Researcher: The starting design is a 126-residue nanobody against a DUF4325 domain-containing protein from Gammaproteobacteria.

Target: MLKIKAFDLVGKNAISMQSGTKLNDAISTALLKGEVVEIDFSGVSLYASPFFNASVGILLKDISIDDLLERMKIINCNDIGISLLNTVIQNAISYYSGQNNITDTLNKHEG

Nanobody: QVQLQESGGGLVMTGGSLRLSCAVSGRTDIIFYLAWFRQAPGKEREFVSGMRTIGGKTYSADSVKDRFTISRDKTKNTVYLQMNSLKPEDTAVYYCAADKSFYRGSIYSPEGQDYWGQGTQVTVSS

Structure prediction before any mutation:
């Protein structure tokens, strides 16, 4: 299990794409290998969607939602951060499913 | 900030069916998992069935997976447990629970749940 303190990477403000990329760089290799990663948000007080888009949302390009939820553990994130993360995940699923949805289209009309 | 209210419990005969409801209110945007647990007298609270709020995937304990179905009406913020082919062993207080944890591993344990309802009694008689 890889343990990451987000505050050590991004400080108290998890608001920018650049800070999101720092977190992504720290976690993405382990997650792609199938390792469990714990991300501790203690000390982080401000959140915005660009941070979560760049740190987590982009992972859904290469990792299924099922695998991500099995591998990524987030602790000590406040309710604003949790709400933004949920929105980012739902949007990312929609965005990347559109890129990979050819097979589903072919299967739609058989009862 | 999340409130859970169960309803639909009661007395039912063996082989019968019952549908439990859980009204979810407050900050529903922070909930990753919703679940039903149950507690029989003298026993520990145990996982029955749960679902992920994103994508709607469901999970059930082996003892109920062929008989109980969890579902959600997102527009009413209500979670249901359809219980079919009920047995005396299903007699318990049934609790609705909600989990803010992003990690799926926490859904199965009472300790992983952030919010609880007050419970509704289900009694299955011969």

How does it sit?

Modeller: All structures and binding effects here are computed, with no assay behind them. Numbering runs sequentially along each chain, without an antibody scheme. The site is mostly helical. The nanobody's CDR1 lies along target residues Asp79 to Asn86, CDR2 reaches Asp66, Ile89 and Gln90, and CDR3 covers Leu68 to Lys73 and extends to Asp79.

Researcher: The first mutant is R52A/R104L/E111D. Binder Arg52 and Arg104 form salt bridges with target Asp66 and Glu70 respectively, and both touch Leu69. Binder Glu111 has no steady contact. What happens to predicted binding?

Modeller: It improves, so this becomes the parent sequence, the base for further replacements. Both bridges go, as does binder Lys57's with Asp66, but Leu104 keeps the backbone hydrogen bond to Leu69. Binder Ile54 and Phe102 gain target Ile65, and Tyr103 gains target Val36. Closer nonpolar packing may outweigh exposed charge pairs, though no single replacement can take the credit.

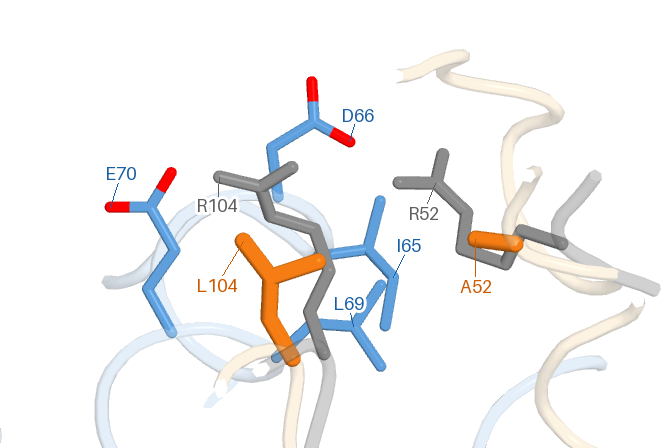
R104L and R52A near target Ile65, Asp66, Leu69 and Glu70, with old side chains gray, new ones orange and target residues blue. Dashes in these pictures mark polar contacts in a single prediction; the text follows the consensus of the predictions, so the two can differ.

Researcher: Next is A52R/L104R/S109R. Binder Ala52 grazes target Leu69, Leu104 touches Leu69 and Glu70, and Ser109 has no lasting contact. Which direction does predicted affinity move?

Modeller: Sharply downward. The salt bridges return, while the contacts with target Ile65 and Val36 vanish. That fits a trade between charge pairs and packing, but Arg109 could also be responsible.

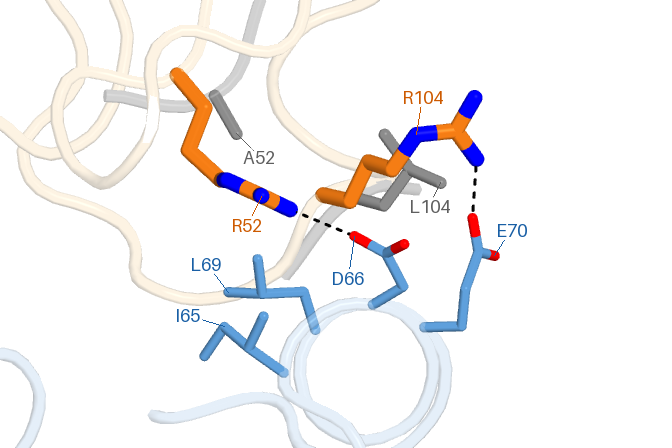
L104R and A52R near target Asp66, Leu69 and Glu70.

Researcher: In F32L/K100E/F102I, binder Phe32 starts against target Ile82, Leu85 and Asn86, and Lys100 pairs with Asp79. Binder Phe102 sits among target Ile65, Leu68, Leu69, Met72 and Ile89. Is modelled binding preserved, improved or reduced?

Modeller: Greatly reduced, and the nanobody cannot be placed reliably. Losing two rings and putting a negative charge near Asp79 could each contribute.

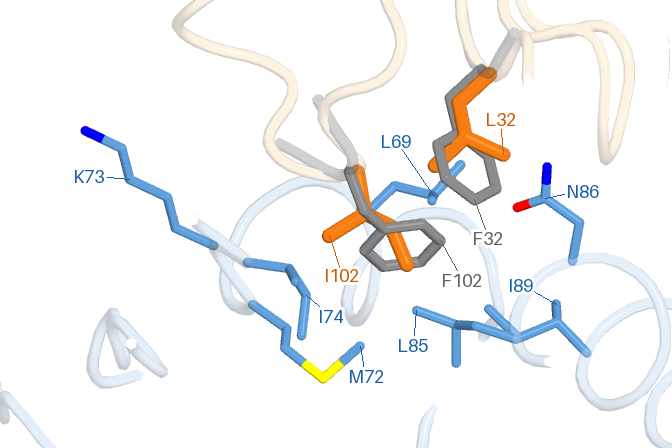
F102I and F32L with target Leu69, Met72, Leu85, Asn86 and Ile89.

Researcher: Binder Asp29, in CDR1, hydrogen-bonds to target Ser83 and, through backbone, to Asn86. Is predicted binding tighter or looser after D29T?

Modeller: Much looser. Threonine keeps both bonds and binder Arg27 gains a bridge to target Asp79, but CDR3 loses touch with target Ile65 and Met72. The local contacts don't explain so large a drop.

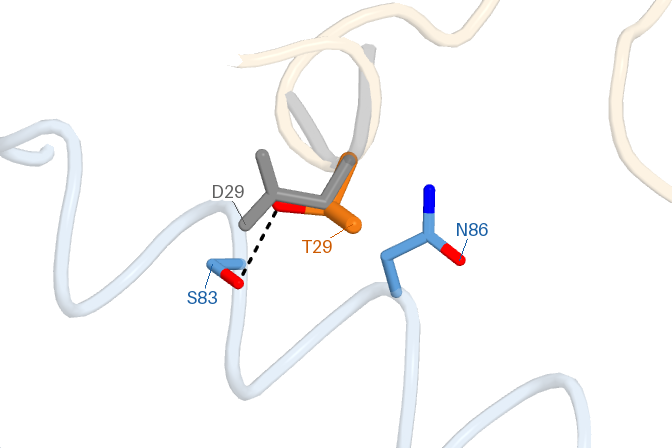
D29T beside target Ser83 and Asn86.

Researcher: Binder Ile54, in CDR2, rests against target Ile65, Ile89 and Gln90. Explain briefly how I54Y changes predicted binding.

Modeller: It erodes it badly. Tyrosine reaches target Ile93 and hydrogen-bonds to the Asn86 backbone, but both it and binder Phe102 lose Ile65. The larger ring probably shifts the nanobody's seating.

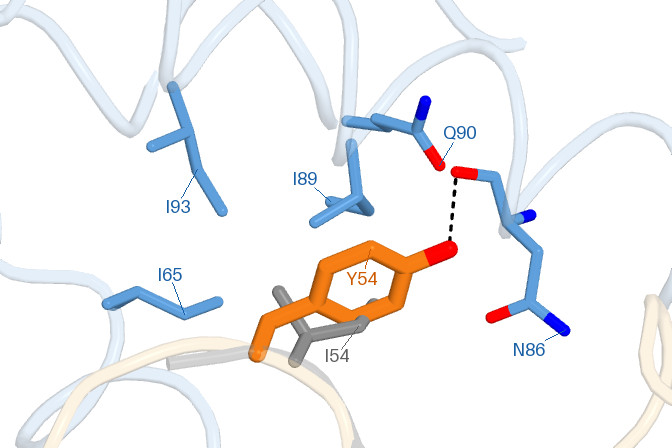
I54Y among target Ile65, Asn86, Ile89, Gln90 and Ile93.

Researcher: Binder Tyr103, in CDR3, lies against target Val36, Glu70, Met72 and Lys73. How does Y103F alter modelled recognition?

Modeller: Recognition improves, and the parent sequence takes Phe103. The ring keeps those neighbours and adds target Arg71. The hydroxyl had no evident hydrogen-bond partner on the target, so removing it may let the ring settle closer without the cost of burying a polar group.

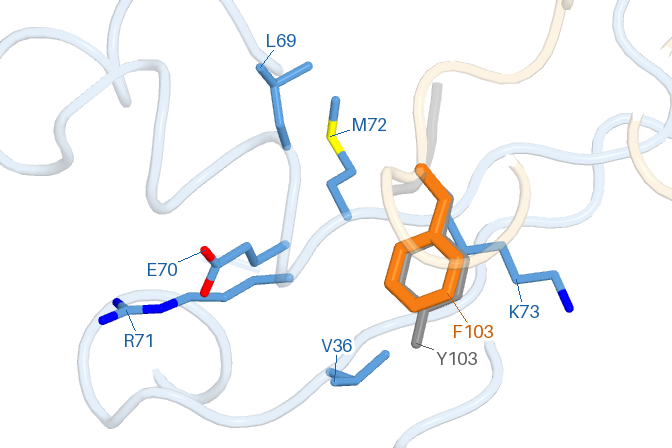
Y103F against target Val36 and residues Leu69 to Lys73.

Researcher: Binder Ser109, in CDR3, stays clear of the target. What happens to predicted binding with S109R alone?

Modeller: It gets far weaker. Arginine makes no steady contact either, so the interface offers no explanation, though the loop's shape might be disturbed. It also means the earlier drop with A52R/L104R/S109R cannot be pinned on the restored arginines.

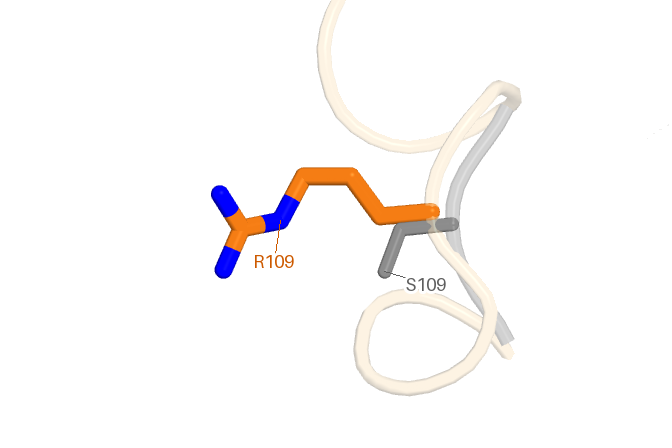
S109R, with no target residue close enough to draw.

Researcher: Consider A52P/I54L/F102R. Binder Ala52 skims target Leu69, while Ile54 and Phe102 share target Ile65 and Ile89. Where does computed affinity move?

Modeller: Steeply downward. Pro52 meets Leu69, but Leu54 loses Ile65, and Arg102 leaves the hydrophobic cluster, only brushing target Ile74. Binder Leu104 loses its backbone bond. A charge in that cluster is a plausible culprit, though the replacements come together.

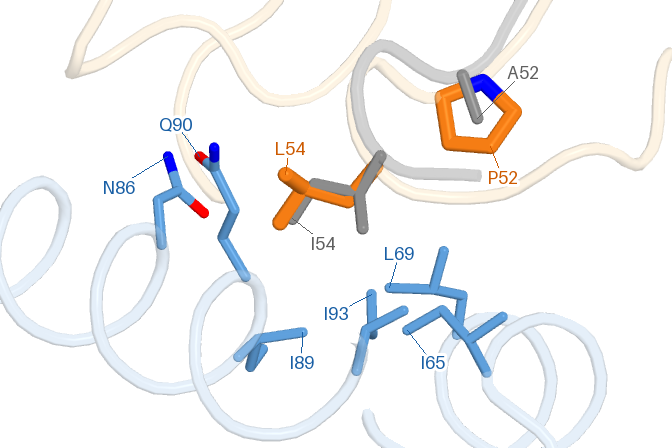
I54L and A52P near target Ile65, Leu69, Ile89 and Gln90.

Researcher: Binder Tyr33, in CDR1, only brushes target Leu69. Is predicted binding preserved, improved or reduced following Y33R?

Modeller: Reduced. Arginine finds no steady partner, and binder Leu104 slips off target Glu70, despite small gains elsewhere. Tyrosine may support the neighbouring loops.

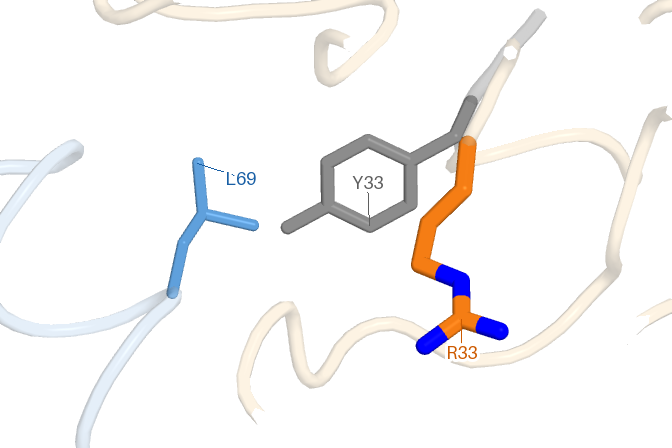
Y33R near target Leu69.

Researcher: D29T comes up again, now alongside Phe103. Binder Asp29 still bonds to target Ser83 and Asn86. Tighter or looser in the model?

Modeller: Far looser, this time without a dependable pose. Failure in both backgrounds suggests that aspartate's charge or shape helps organise CDR1.

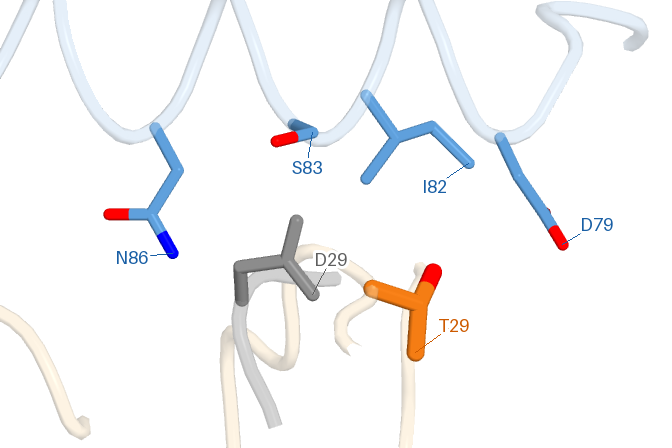
D29T laid onto the earlier design's pose, near target Asp79, Ile82, Ser83 and Asn86.

Researcher: Back at binder Tyr33 and its light touch on target Leu69, how does Y33L change predicted binding?

Modeller: It erodes it. Leucine has no lasting target contact, and binder Phe103 loses target Met72. Hydrophobicity alone apparently cannot replace the tyrosine.

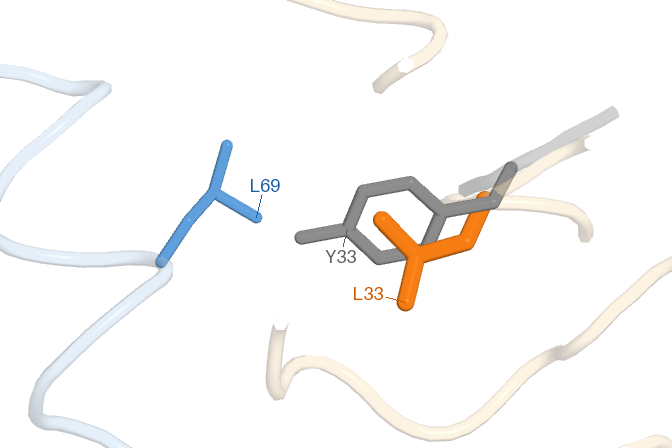
Y33L near target Leu69.

Researcher: And Y33V, at that same marginal contact: how does it alter modelled recognition?

Modeller: Recognition worsens greatly. Valine holds no target contact, although binder Lys57 and Tyr59 gain polar links to target Glu70. All three replacements fit a supporting role for the ring, perhaps served least by short, branched valine.

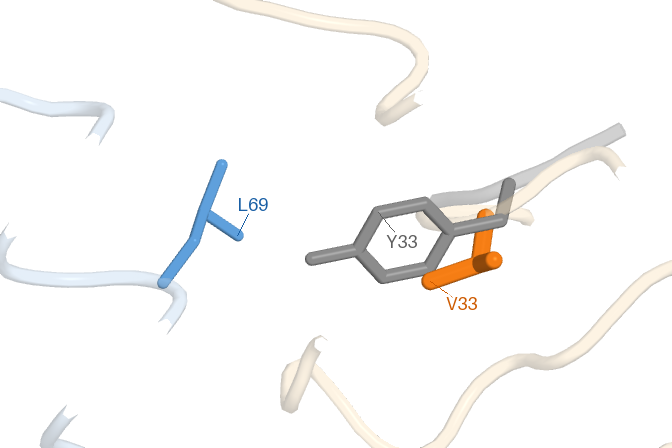
Y33V near target Leu69.

Researcher: Binder Phe103 spans target Val36 and Glu70 to Lys73. What happens to predicted binding if we go with F103M?

Modeller: It gets much weaker. Methionine retains only Lys73, and binder Lys100 and Phe102 lose target Ile82 and Ile65 respectively. A flexible chain seems unable to cover this surface as a flat ring does.

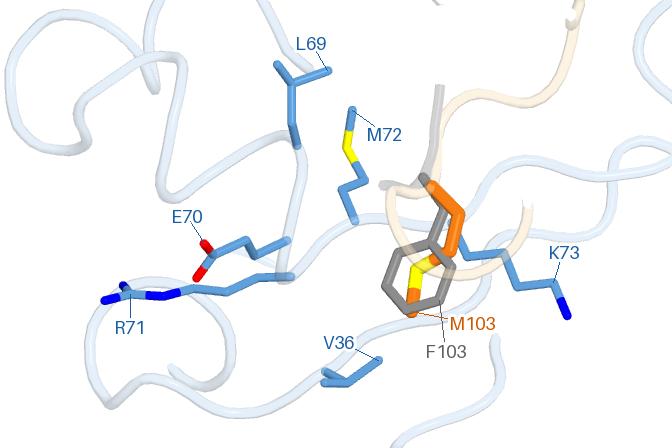
F103M beside target Val36 and residues Leu69 to Lys73.

Researcher: Binder Phe102 occupies the target's hydrophobic cluster around Leu69, Met72 and Ile89. Which way does predicted affinity move with F102K?

Modeller: A long way down. Lysine merely grazes target Leu69, Met72 and Leu85. Binder Phe103 loses target Glu70, and Leu104 loses its backbone bond. As with arginine here, the charge probably resists burial, unseating adjacent residues.

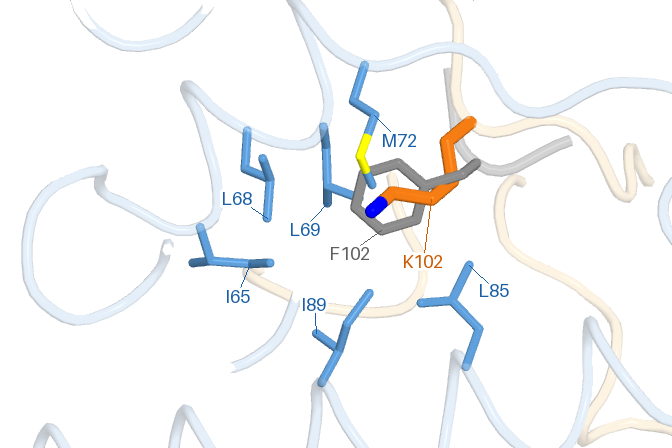
F102K among target Ile65, Leu68, Leu69, Met72, Leu85 and Ile89.

Researcher: Next is R27N/I30N/F102L. Binder Arg27 skims target Asp79 and Ser83, Ile30 covers those and Ile82, and Phe102 fills the cluster. Is computed binding preserved, improved or reduced?

Modeller: Heavily reduced. Asn27 has no steady contact, Asn30 keeps only Ile82, and binder Asp29 loses its bond to Ser83. Leu102 misses target Ile65 and Leu68. Thinner packing in both loops probably contributes.

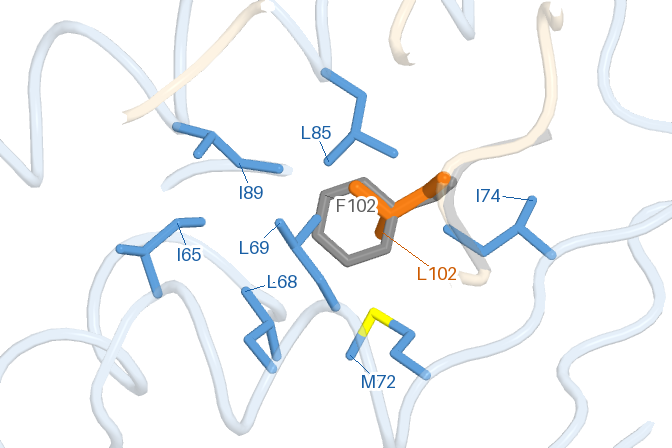
F102L among target Ile65, Leu68, Leu69, Met72 and Ile89.

Researcher: In F32I/A52L/L104A, binder Phe32 starts on target Ile82, Leu85 and Asn86, Ala52 grazes Leu69, and Leu104 holds Leu69 and Glu70. Tighter or looser predicted binding?

Modeller: Much looser, and the pose changes. Ile32 keeps only Asn86, Leu52 meets target Ile65, and Ala104 just brushes target Ile74. Redistributing bulk may spoil the fit, but the individual effects are inseparable.

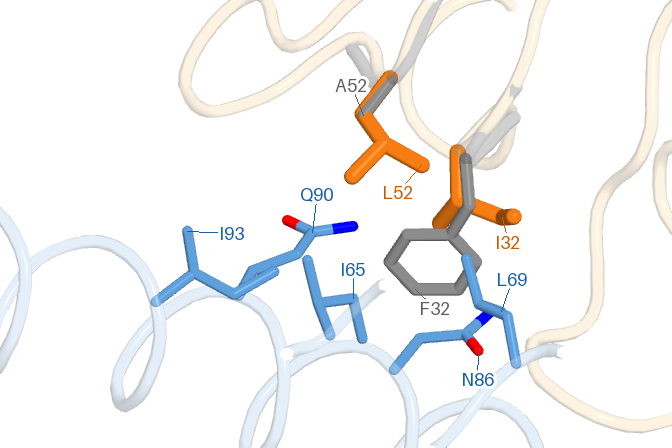
F32I and A52L near target Ile65, Leu69 and Asn86, with the old binder laid onto the new pose.

Researcher: Now I30Y/F102L/L104T. Binder Ile30 covers target Asp79, Ile82 and Ser83, Phe102 sits in the cluster, and Leu104 bonds to target Leu69's backbone. Briefly, how does modelled binding change?

Modeller: It erodes severely. Tyr30 keeps only Ser83, Leu102 only target Leu69 and Ile89, and Thr104 loses the backbone bond. Every position gives up contact, so the blame may be shared.

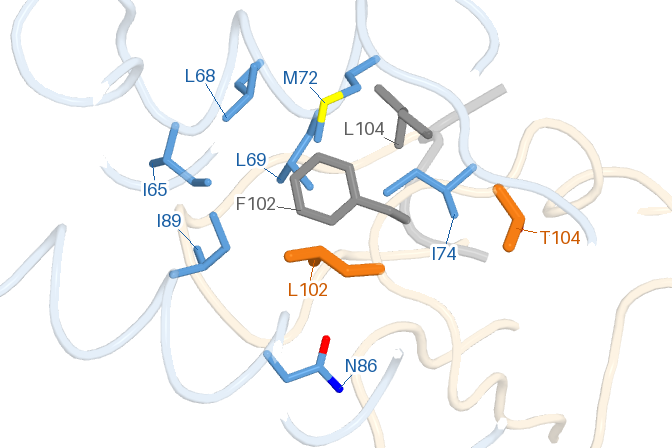
F102L and L104T near target Ile65, Leu68, Leu69, Met72 and Ile89.

Researcher: Binder Asp99, in CDR3, makes no stable contact with the target. How does D99S alter predicted recognition?

Modeller: Recognition improves, and Ser99 joins the parent sequence. Serine has no steady contact either, so the cause is unclear. Removing a charge beside binder Lys100 might help the loop adopt its bound shape.

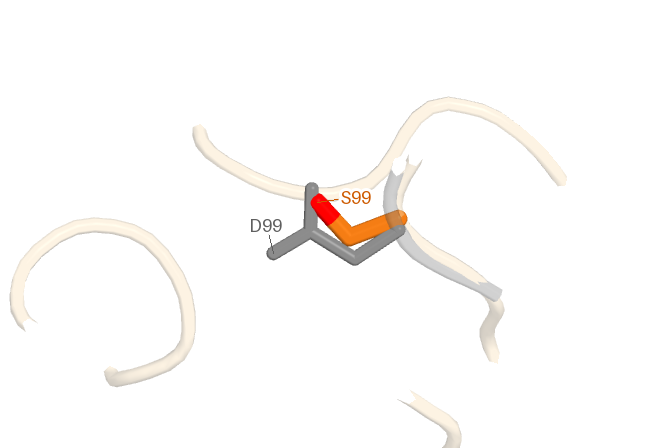
D99S, with no target residue close enough to draw.

Researcher: Binder Phe32 still lies against target Ile82, Leu85 and Asn86. What happens to predicted binding with F32L alone?

Modeller: It gets far weaker. Leucine leaves those partners for target Leu69, while binder Phe102 and Phe103 lose target Ile65 and Met72 respectively. The ring likely both covers the helix and braces CDR3.

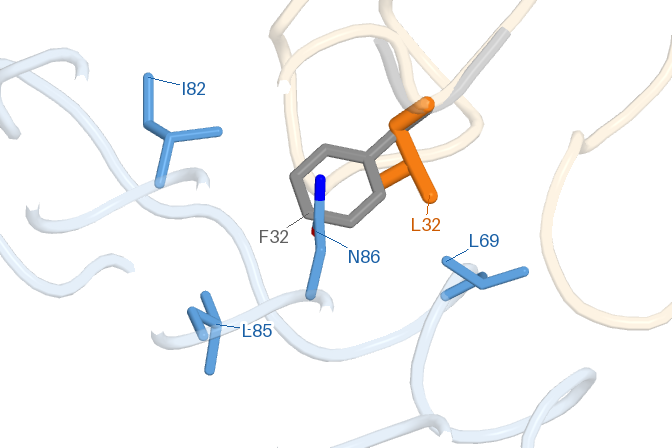
F32L near target Leu69, Ile82, Leu85 and Asn86.

Researcher: Which design comes out best overall?

Modeller: The one carrying R52A/D99S/Y103F/R104L/E111D. It is predicted to bind far better than the start, with a confidently modelled interface.

Final sequence: QVQLQESGGGLVMTGGSLRLSCAVSGRTDIIFYLAWFRQAPGKEREFVSGMATIGGKTYSADSVKDRFTISRDKTKNTVYLQMNSLKPEDTAVYYCAASKSFFLGSIYSPDGQDYWGQGTQVTVSS

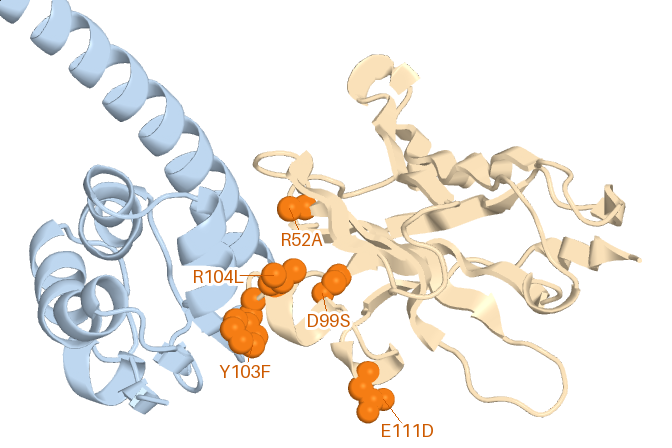
The final complex, with the target pale blue, the binder pale orange and side chains that differ from the start as orange spheres.

Researcher: What does this target want from a binder?

Modeller: The predictions favor a close nonpolar fit built on three binder phenylalanines. Phe102 sits among target Ile65, Leu68, Leu69, Met72 and Ile89. Phe103 covers target Val36 and Glu70 to Lys73, and Phe32 covers Ile82, Leu85 and Asn86. Binder Ile54 adds compact packing against target Ile65, Ile89 and Gln90, and Ile30 against Asp79 to Ser83.

Around that core, the best design keeps binder Asp29's hydrogen bonds, Lys100's salt bridge to target Asp79, and Leu104's backbone bond to target Leu69. Bridges to target Asp66 and Glu70 appear dispensable, although Ala52 and Leu104 are supported only as part of a group.

The predictions disfavor smaller or more flexible substitutes for the binder's rings, positive charge at 102, tyrosine at 54 and threonine at 29. Binder positions with little or no contact matter too: the model prefers tyrosine at 33, serine over aspartate at 99, and serine over arginine at 109.